A binder for this PqqD family protein from Nocardiopsaceae had to cover a chemically mixed surface. Strands offered backbone hydrogen-bonding groups among aromatic and aliphatic side chains, a helical patch added leucines, and charges of both signs lay nearby. The problem was to bury the greasy parts without stranding the polar ones.

The target sequence, possibly one domain of the protein: MRTGTPAADTHFVVTDEGAMLLNLATGKFFGLNPTAAAIWTGLAEGTEPAAIAAGLAPSFNVSEERLFADVRRLVETLRGHGLLTDAGDRT

The starting nanobody (VHH): QVQLVESGGGLVQAGGSLRLSCAASGRSISTFPVGWFRQAPGKERDIVAAITKNGEVLYYADSVKGRFTISRDNAKNTVYLQMNSLKPEDTAVYYCNAQNIWIGSGTEYDSWGQGTQVTVSS

Backbone model:
């Protein structure tokens, strides 16, 4: 399943507590905890959600199933804030 | 709730400097990342600079890099924008915004000040 790509005006910065995303088009900034920051990095690289979950689950001591649910929820939230493009884009 | 008041604007000749302040009340600003924005007449509001709650710079617009410096003093509950080498193109109303939007947590704050006018004459 395609998740979209980072929106053109999205700025990402690693911080001491995870990361921050800035939507430069809306002027809003969003905090990401370490788990969310790692998921975002995978999404920005084009990694499939299932692969992100498989790769990160050991690092965060959670089940792959739970992490996959977190990836899906994060994708929906990021789209709602305009930080990812829509999933229907195939080009 | 956090309330924000911008100050420090004014009329200045090109090449001059101003320091804007964003003073917070109601809550400590130390829990918020803060952005400075500006809106020139007839234009959309644009982000100028942003800083984390811990004092790390998140962003400078290309048009202000090397000239503007964002900083914070949590003990004074204030965020600053030092503006050097001002140009007529910097003329705008400047706003500060404090946000605490954590993706996945549900805790959100988004507060703006009333703005302070900066006018740079040639």
């Amino acid at each position: 399943m395609r998740t979209g790509t980072p929106a053109a005006d999205t700025h990402f910065v690693v911080t001491d507590e995870g990361a921050m995303l800035l939507n430069l088009a809306t002027g809003k900034f969003f905090g990401l905890n370490p788990t969310a920051a790692a998921i975002w990095t995978g999404l920005a690289e084009g990694t499939e959600p299932a692969a992100i979950a498989a790769g990160l689950a050991p690092s965060f001591n959670v089940s792959e199933e739970r992490l996959f649910a977190d990836v899906r929820r994060l994708v929906e939230t990021l789209r709602g804030h305009g930080l990812l493009t829509d999933a229907g884009d195939r080009t | 709730q956090v309330q924000l008041v911008e100050s420090g604007g004014g009329l200045v000749q090109a090449g001059g400097s101003l320091r804007l302040s964003c003073a917070a009340s109601g809550r400590s600003i130390s829990t918020f990342p803060v952005g400075w924005f500006r809106q020139a007449p007839g234009k959309e509001r644009d982000i100028v600079a942003a800083i984390t709650k811990n004092g790390e710079v998140l962003y400078y617009a290309d048009s202000v890099k090397g000239r503007f410096t964002i900083s914070r003093d949590n003990a004074k509950n204030t965020v600053y924008l030092q503006m050097n080498s001002l140009k007529p193109e910097d003329t705008a109303v400047y706003y500060c915004n404090a946000q605490n939007i954590w993706i996945g947590s549900g805790t959100e704050y988004d507060s703006w000040g009333q703005g302070t006018q900066v006018t740079v004459s040639s």

Residues are numbered sequentially along each chain, not by an antibody scheme. All structures and outcomes here were predicted from modelled complexes, not measured. Swaps were made in the binder, and each mutant was built on and compared with the current lead, initially the starting design.

## Gly35Arg and Lys53Arg

Gly35Arg with Lys53Arg was inferior by the score. In the binder, Gly35 of CDR1 had grazed target Phe29, and Lys53 of CDR2 had formed a salt bridge with target Glu17. The mutant could not be placed reliably. Arginine preserved the charge at 53, so crowding at 35 was a plausible cause, but neither swap was tested alone.

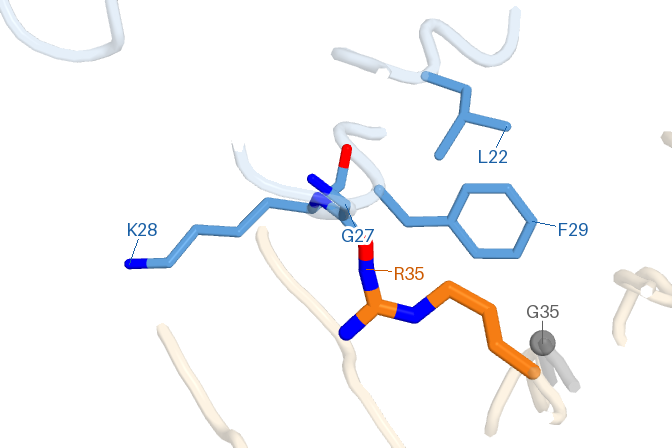
Gly35Arg near target Leu22, Gly27, Lys28 and Phe29, with the old side chain gray, the new one orange and target residues blue. Each close-up shows one of several predicted models, with close polar atoms joined by dashes; the discussion ignores those that don't recur across predictions.

## Tyr59Asp

Tyr59Asp was computed to be strongly unfavorable. The CDR2 tyrosine had rested against target His11, Leu22 and Leu24, and no dependable complex emerged without it. Aspartate probably offered too little surface and put a charge beside the leucines.

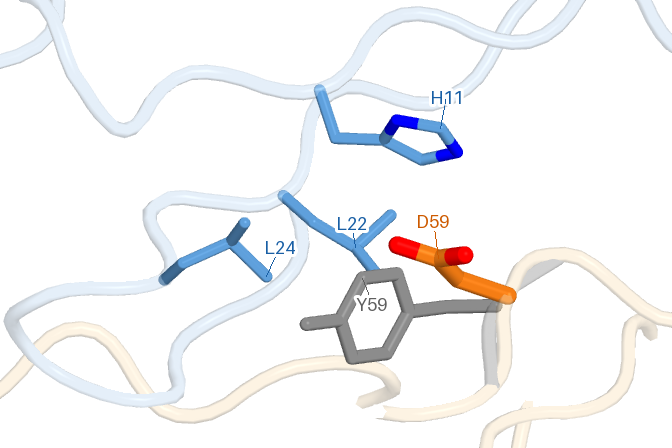
Tyr59Asp laid onto the earlier design's pose, with target His11, Leu22 and Leu24.

## Thr52Asn

With Thr52Asn, the modelled interface improved. In CDR2, threonine had only brushed target Thr15, whereas asparagine brushed both Thr15 and Met20. Binder framework residue Ile47 also gained contact with target Phe29. Such light changes suggested a small adjustment in seating rather than a strong new interaction. This mutant became the current lead.

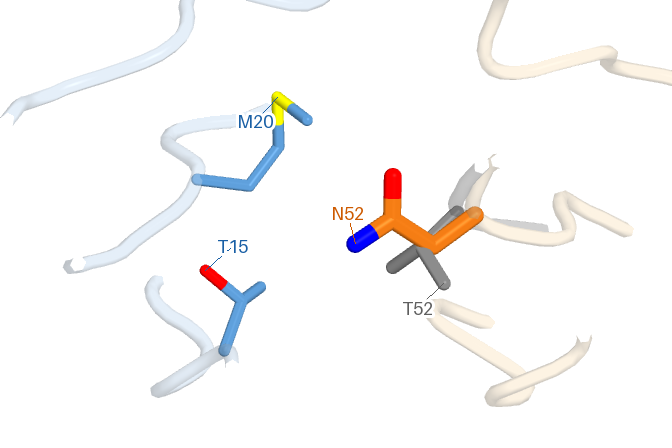
Thr52Asn beside target Thr15 and Met20.

## Glu56Arg

Glu56Arg was far inferior by the score. The CDR2 glutamate had made glancing contact with target Thr15 and Asp16. A positive charge might have been expected to suit that acidic loop, yet the mutant had no well-defined binding position. The contacts did not explain why.

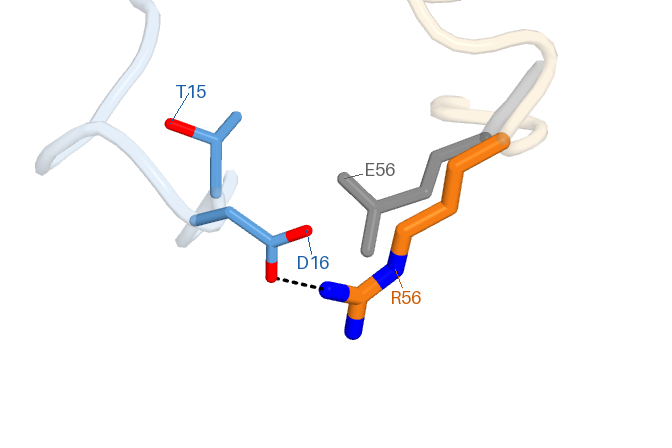
Glu56Arg near target Thr15 and Asp16.

## Ser28Thr

After Ser28Thr, the modelled interface deteriorated sharply. This CDR1 serine had no consistent contact with the target, but the mutant's placement became uncertain. The added, branching methyl group may have altered the loop's shape, although the contacts gave no evidence for that.

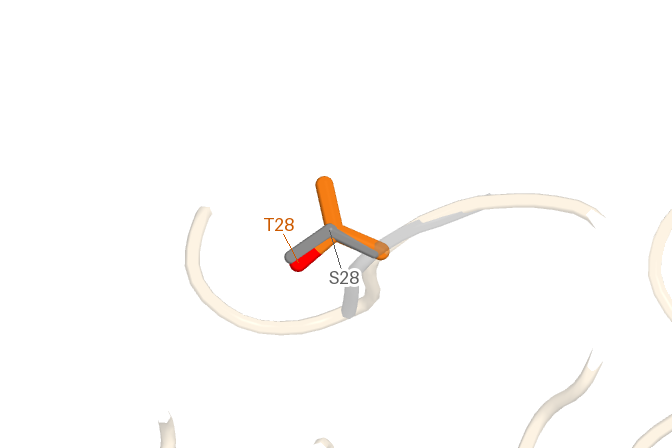
Ser28Thr laid onto the earlier design's pose, with no target residue close enough to be drawn.

## Leu58Met and Tyr59Asn

The pair Leu58Met and Tyr59Asn was computed to be highly unfavorable. Binder Leu58 had made a backbone hydrogen bond to target His11 and lain against Val13 and Met20, while its neighbor Tyr59 covered His11, Leu22 and Leu24. No reliable arrangement remained. Losing the ring might have been enough, as with Tyr59Asp, so methionine could not be judged separately.

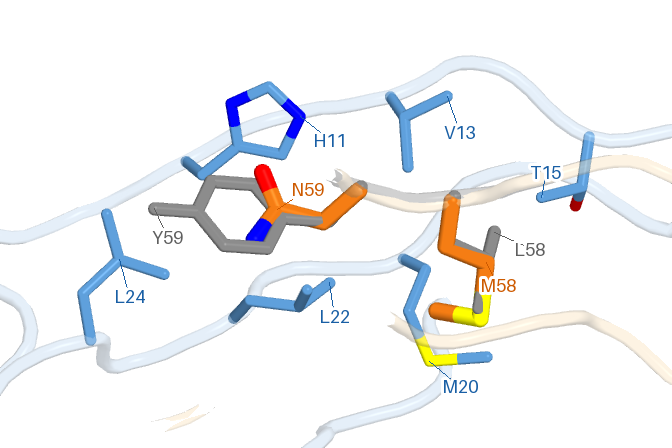
Leu58Met and Tyr59Asn laid onto the earlier design's pose, with target His11, Val13, Met20, Leu22 and Leu24.

## Lys53Leu, Tyr59Glu and Ile103Tyr

Together, Lys53Leu, Tyr59Glu and Ile103Tyr were much inferior by the score. The swaps removed the charge that paired with target Glu17 and the ring that covered Leu22 and Leu24. They also enlarged CDR3 residue 103, which had nestled among target Phe30, Leu32, Leu74 and Thr77 while hydrogen-bonding backbone to backbone with Gly31. The complex was no longer predicted with confidence, and any of these changes could have been responsible.

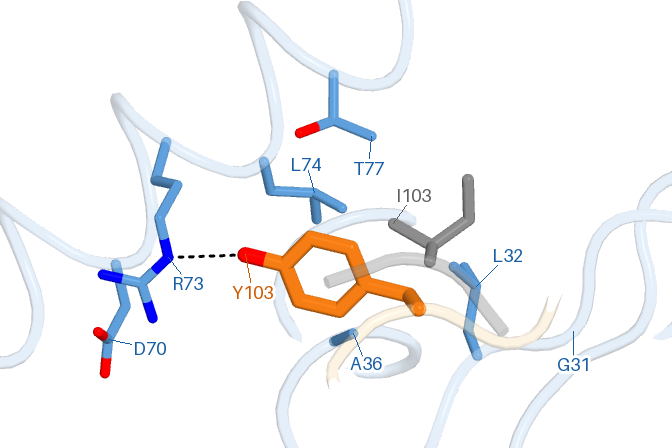
Ile103Tyr among target Gly31, Leu32, Ala36, Arg73, Leu74 and Thr77.

## Ile103Val

Ile103Val alone made the modelled interface deteriorate severely. Isoleucine had spanned the target's strand residues Phe30 and Leu32 and its helical residues Leu74 and Thr77. Valine is similarly branched and hydrophobic but one carbon shorter, and it gave no settled complex. This hollow appeared to need a closely fitting side chain, with greasiness alone insufficient.

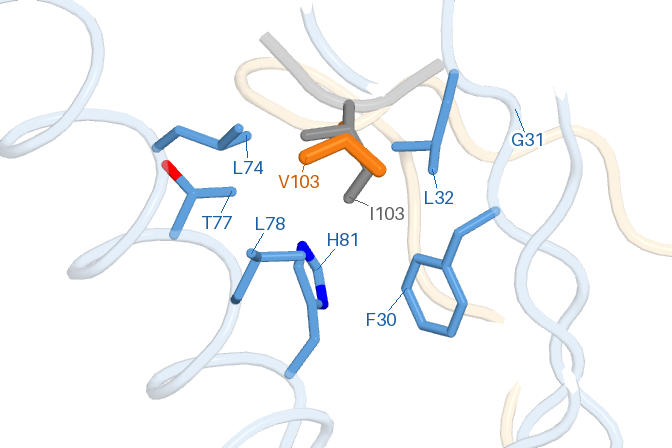
Ile103Val with target Phe30, Leu32, Leu74, Thr77 and Leu78.

## Asn100Ile and Gly104Asn

Asn100Ile combined with Gly104Asn was computed to be favorable. Neither CDR3 position had previously held a steady contact. Now Ile100 lay against target Met20, and Asn104 hydrogen-bonded to target Asn33, each meeting a partner of similar polarity. Binder Ile101 also gained a backbone hydrogen bond with target Phe29, extending the pairing along the strand.

In exchange, binder Asn54 lost its hydrogen bond to target Asp16, binder Trp102 left target Leu32, and the salt bridge from binder Asp110 to target Lys28 lapsed. The gains apparently outweighed these losses, though the credit could not be divided between the swaps. Both were carried into the current lead.

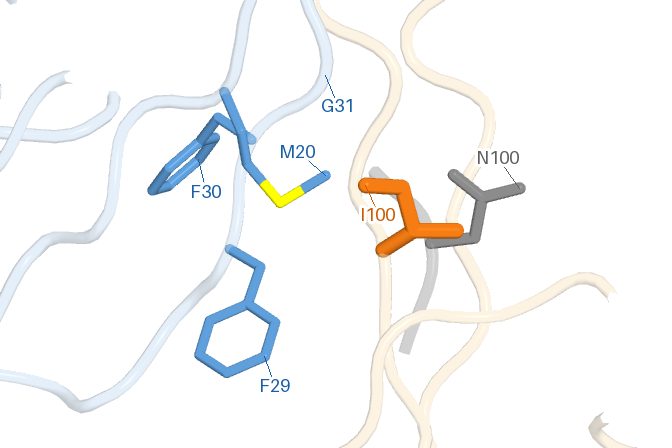
Asn100Ile beside target Met20, Phe29, Phe30 and Gly31.

## Ile100Val and Ile103Phe

The mutant carrying Ile100Val and Ile103Phe was far inferior by the score. Binder residue 100 moved from target Met20 to Phe29. Phe103 kept the backbone bond to target Gly31 and contact with Leu74 and Thr77, but traded Phe30, Leu32 and Leu78 for Ala36 and Arg73, as though the ring did not fit where isoleucine had sat.

Binder Phe37 and Ile47 both lost target Phe29, and binder Gln99 lost its bond to target Gly27. New polar links, from binder Asn54 to target Asp16 and binder Glu108 to target Lys28, did not compensate. Binder Glu56 also came close to the like-charged Asp16.

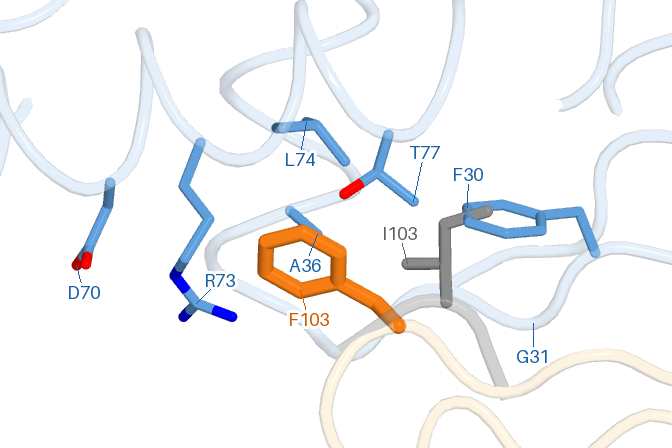
Ile103Phe with target Phe30, Gly31, Ala36, Arg73, Leu74 and Thr77.

## Tyr59Arg

On introducing Tyr59Arg, the modelled interface deteriorated greatly. The tyrosine's contacts with target His11, Leu22 and Leu24 gave way to an uncertain placement. Since both charges had now fared badly here, the missing aromatic surface seemed more important than the sign of the charge.

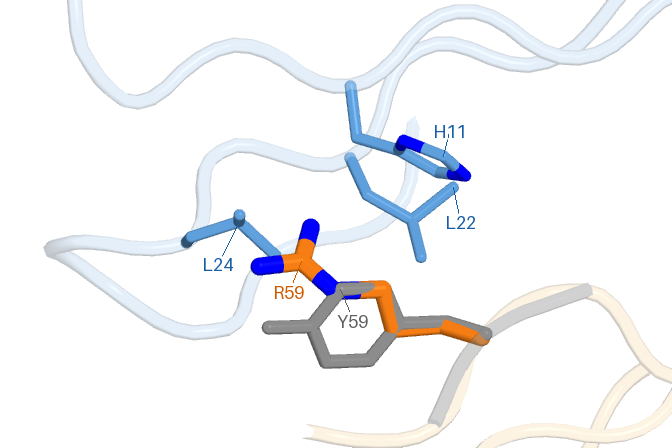
Tyr59Arg laid onto the earlier design's pose, with target His11, Leu22 and Leu24.

## Ile101Ala and Ile103Val

Ile101Ala plus Ile103Val was computed to be very unfavorable. Binder Ile101 had leaned on target Lys28 and Phe30 while its backbone paired with Phe29 and Gly31, and Ile103 had filled the adjoining hollow. Trimming both left no trustworthy complex. Ile103Val had already been damaging by itself, so the alanine's share was unknown.

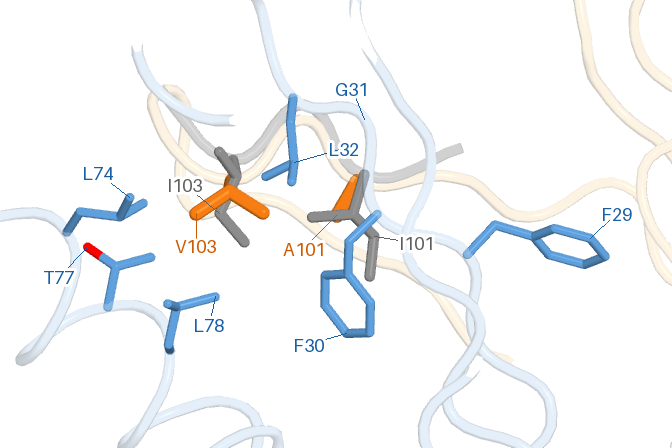
Ile101Ala and Ile103Val with target Phe29, Phe30, Gly31, Leu32 and Leu74.

## Leu58Asn and Ile103Met

By the score, Leu58Asn with Ile103Met was greatly inferior. Asparagine put a polar amide where leucine had covered target Val13 and Met20. Methionine replaced the branched isoleucine with a flexible chain at the hollow lined by target Phe30, Leu32 and Leu74. Either could have loosened the fit, and the model found no firm position for the binder.

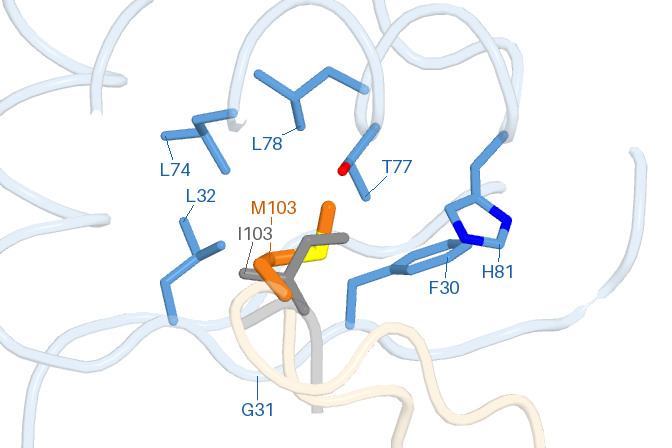
Ile103Met among target Phe30, Leu32, Leu74, Thr77 and Leu78.

## Gln99Ser and Trp102Asn

With Gln99Ser and Trp102Asn, the modelled interface deteriorated. In CDR3, Gln99 had hydrogen-bonded to the backbone of target Gly27 and Phe29 while lying along Lys28 and Phe29. Serine, presumably too short for those bonds, merely skimmed Phe29. Asn102 likewise only skimmed target Gly31, which tryptophan had covered. Binder Phe37 lost target Phe29, and a restored bond from binder Asn54 to target Asp16 did not make up the difference.

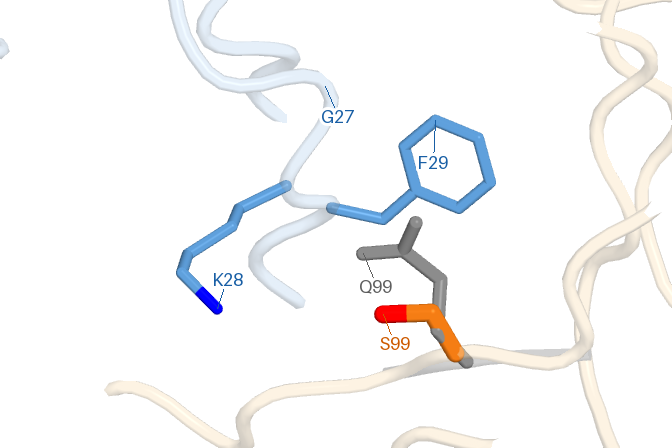
Gln99Ser beside target Gly27, Lys28 and Phe29.

## Glu56Arg on the later lead

Glu56Arg, now in the design bearing Ile100 and Asn104, was computed to be strongly unfavorable. Glutamate had barely reached target Val14, whereas arginine hydrogen-bonded to its backbone. However, binder Gln99 lost its bond to target Phe29, and binder Ile100 left target Met20. The new peripheral bond may have come at the expense of CDR3's seating.

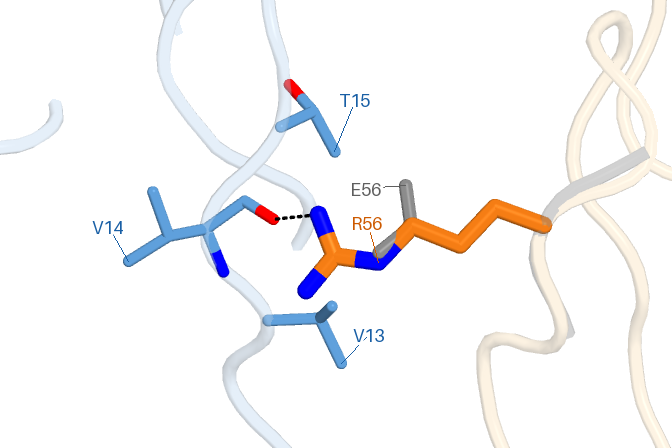
Glu56Arg near target Val13, Val14 and Thr15.

## Phe32Tyr, Glu56Arg and Tyr109Phe

The combination of Phe32Tyr, Glu56Arg and Tyr109Phe was superior by the score. Binder positions 32 in CDR1 and 109 in CDR3 had no steady target contact before or after, and residue 56 gave up its faint touch on target Val14. The contacts did not explain the gain. Because Glu56Arg had twice done badly alone, the aromatic swaps may have changed its context, perhaps through loop shape. All three entered the current lead.

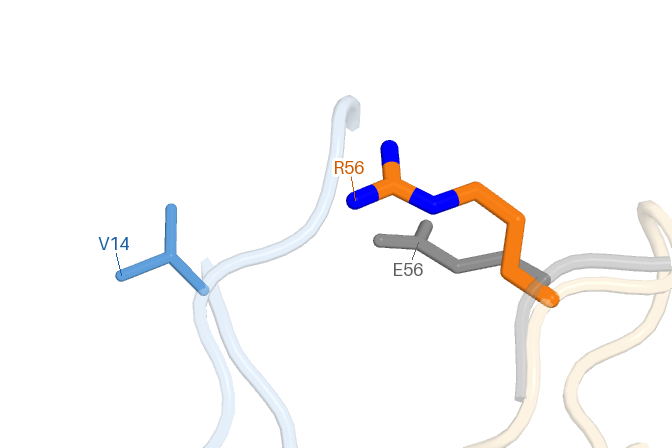
Glu56Arg near target Val14.

## Tyr59Ile

Tyr59Ile caused the modelled interface to deteriorate substantially. Isoleucine retained target His11 and Leu24 but lost Leu22, and added contact between binder Ile47 and target Leu24 did not offset this. Even a hydrophobic replacement fell short, suggesting that the patch needed the reach and flat face of the tyrosine ring.

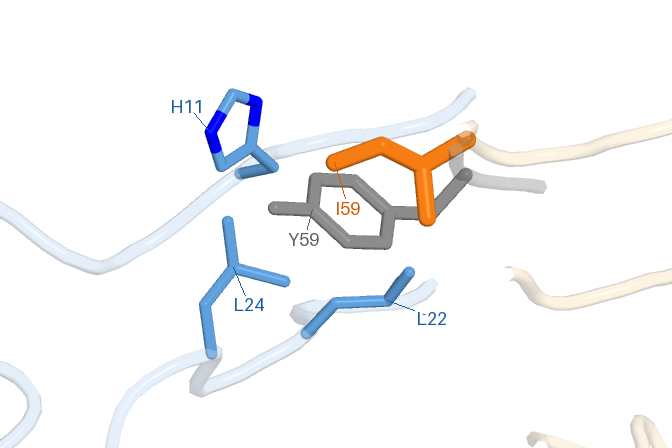
Tyr59Ile with target His11, Leu22 and Leu24.

## Val34Met and Ile100Val

Val34Met paired with Ile100Val was far inferior by the score. Binder residue 34 in CDR1 touched target Phe29 only lightly either way, while residue 100 shifted from target Met20 and Gly31 to Phe29. Binder Gln99 gained a backbone-to-backbone bond with Phe29, and binder Ile101 reached target His81. However, binder Phe37 lost Phe29, Leu58 lost Met20, and Gln99 lost its bond to Gly27. The other Ile100Val mutant had shifted similarly, which implicated the shorter side chain without isolating it.

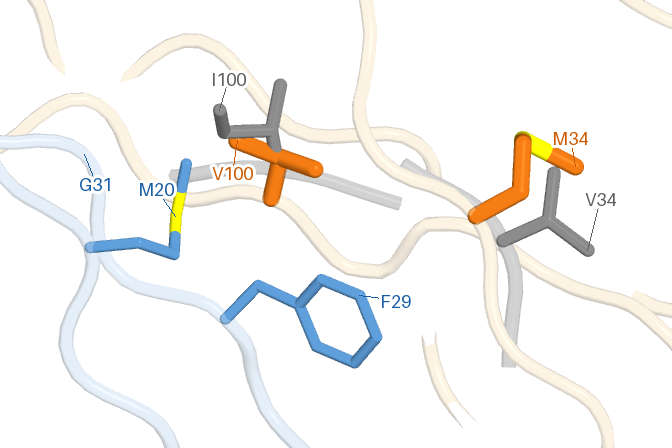
Val34Met and Ile100Val with target Met20, Phe29 and Gly31.

## The resulting design

The best design overall carried Phe32Tyr, Thr52Asn, Glu56Arg, Asn100Ile, Gly104Asn and Tyr109Phe. It was far superior to the start by the score, and its interface was predicted with confidence.

Its sequence: QVQLVESGGGLVQAGGSLRLSCAASGRSISTYPVGWFRQAPGKERDIVAAINKNGRVLYYADSVKGRFTISRDNAKNTVYLQMNSLKPEDTAVYYCNAQIIWINSGTEFDSWGQGTQVTVSS

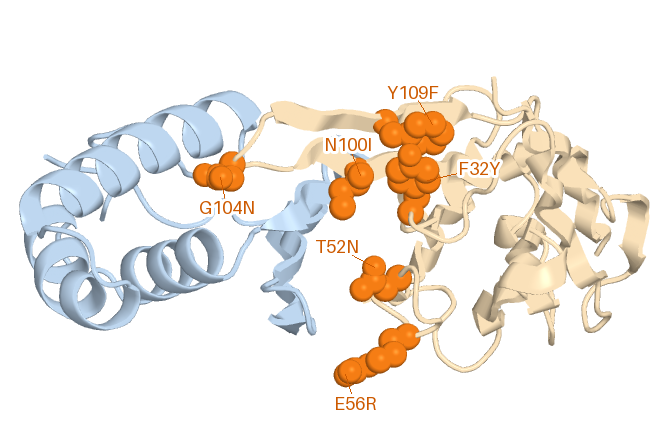
The whole final complex, with the target pale blue, the binder pale orange and side chains that differ from the start as orange spheres.

## What this target wanted

The predictions favored a CDR3 running along the target strand from Gly27 to Gly31. Binder Gln99 supplied a long polar side chain that reached the strand's backbone, while Ile101 and Ile103 paired with it backbone to backbone. Position 103 was best served by isoleucine, fitted against target Phe30, Leu32, Leu74 and Thr77. Isoleucine at 100 covered target Met20, and Trp102 lay over Gly31.

In CDR2, the models favored Tyr59 across target His11, Leu22 and Leu24, with hydrophobic Leu58 against Val13 and Met20. Binder Pro33, Phe37, Ile47 and Ala50 surrounded target Phe29 with nonpolar surface. The final model also held salt bridges from binder Lys53 to target Glu17 and from binder Asp110 to target Lys28, although neither was tested alone.

The predictions argued against charged or aliphatic replacements for Tyr59, against shortening Ile103 and, less directly, against enlarging it or trimming residues 99 to 102. New peripheral polar bonds did not pay for lost central contacts. Ser28Thr and the lone Glu56Arg were also disfavored, a warning that swaps with little direct target contact could still change predicted binding greatly.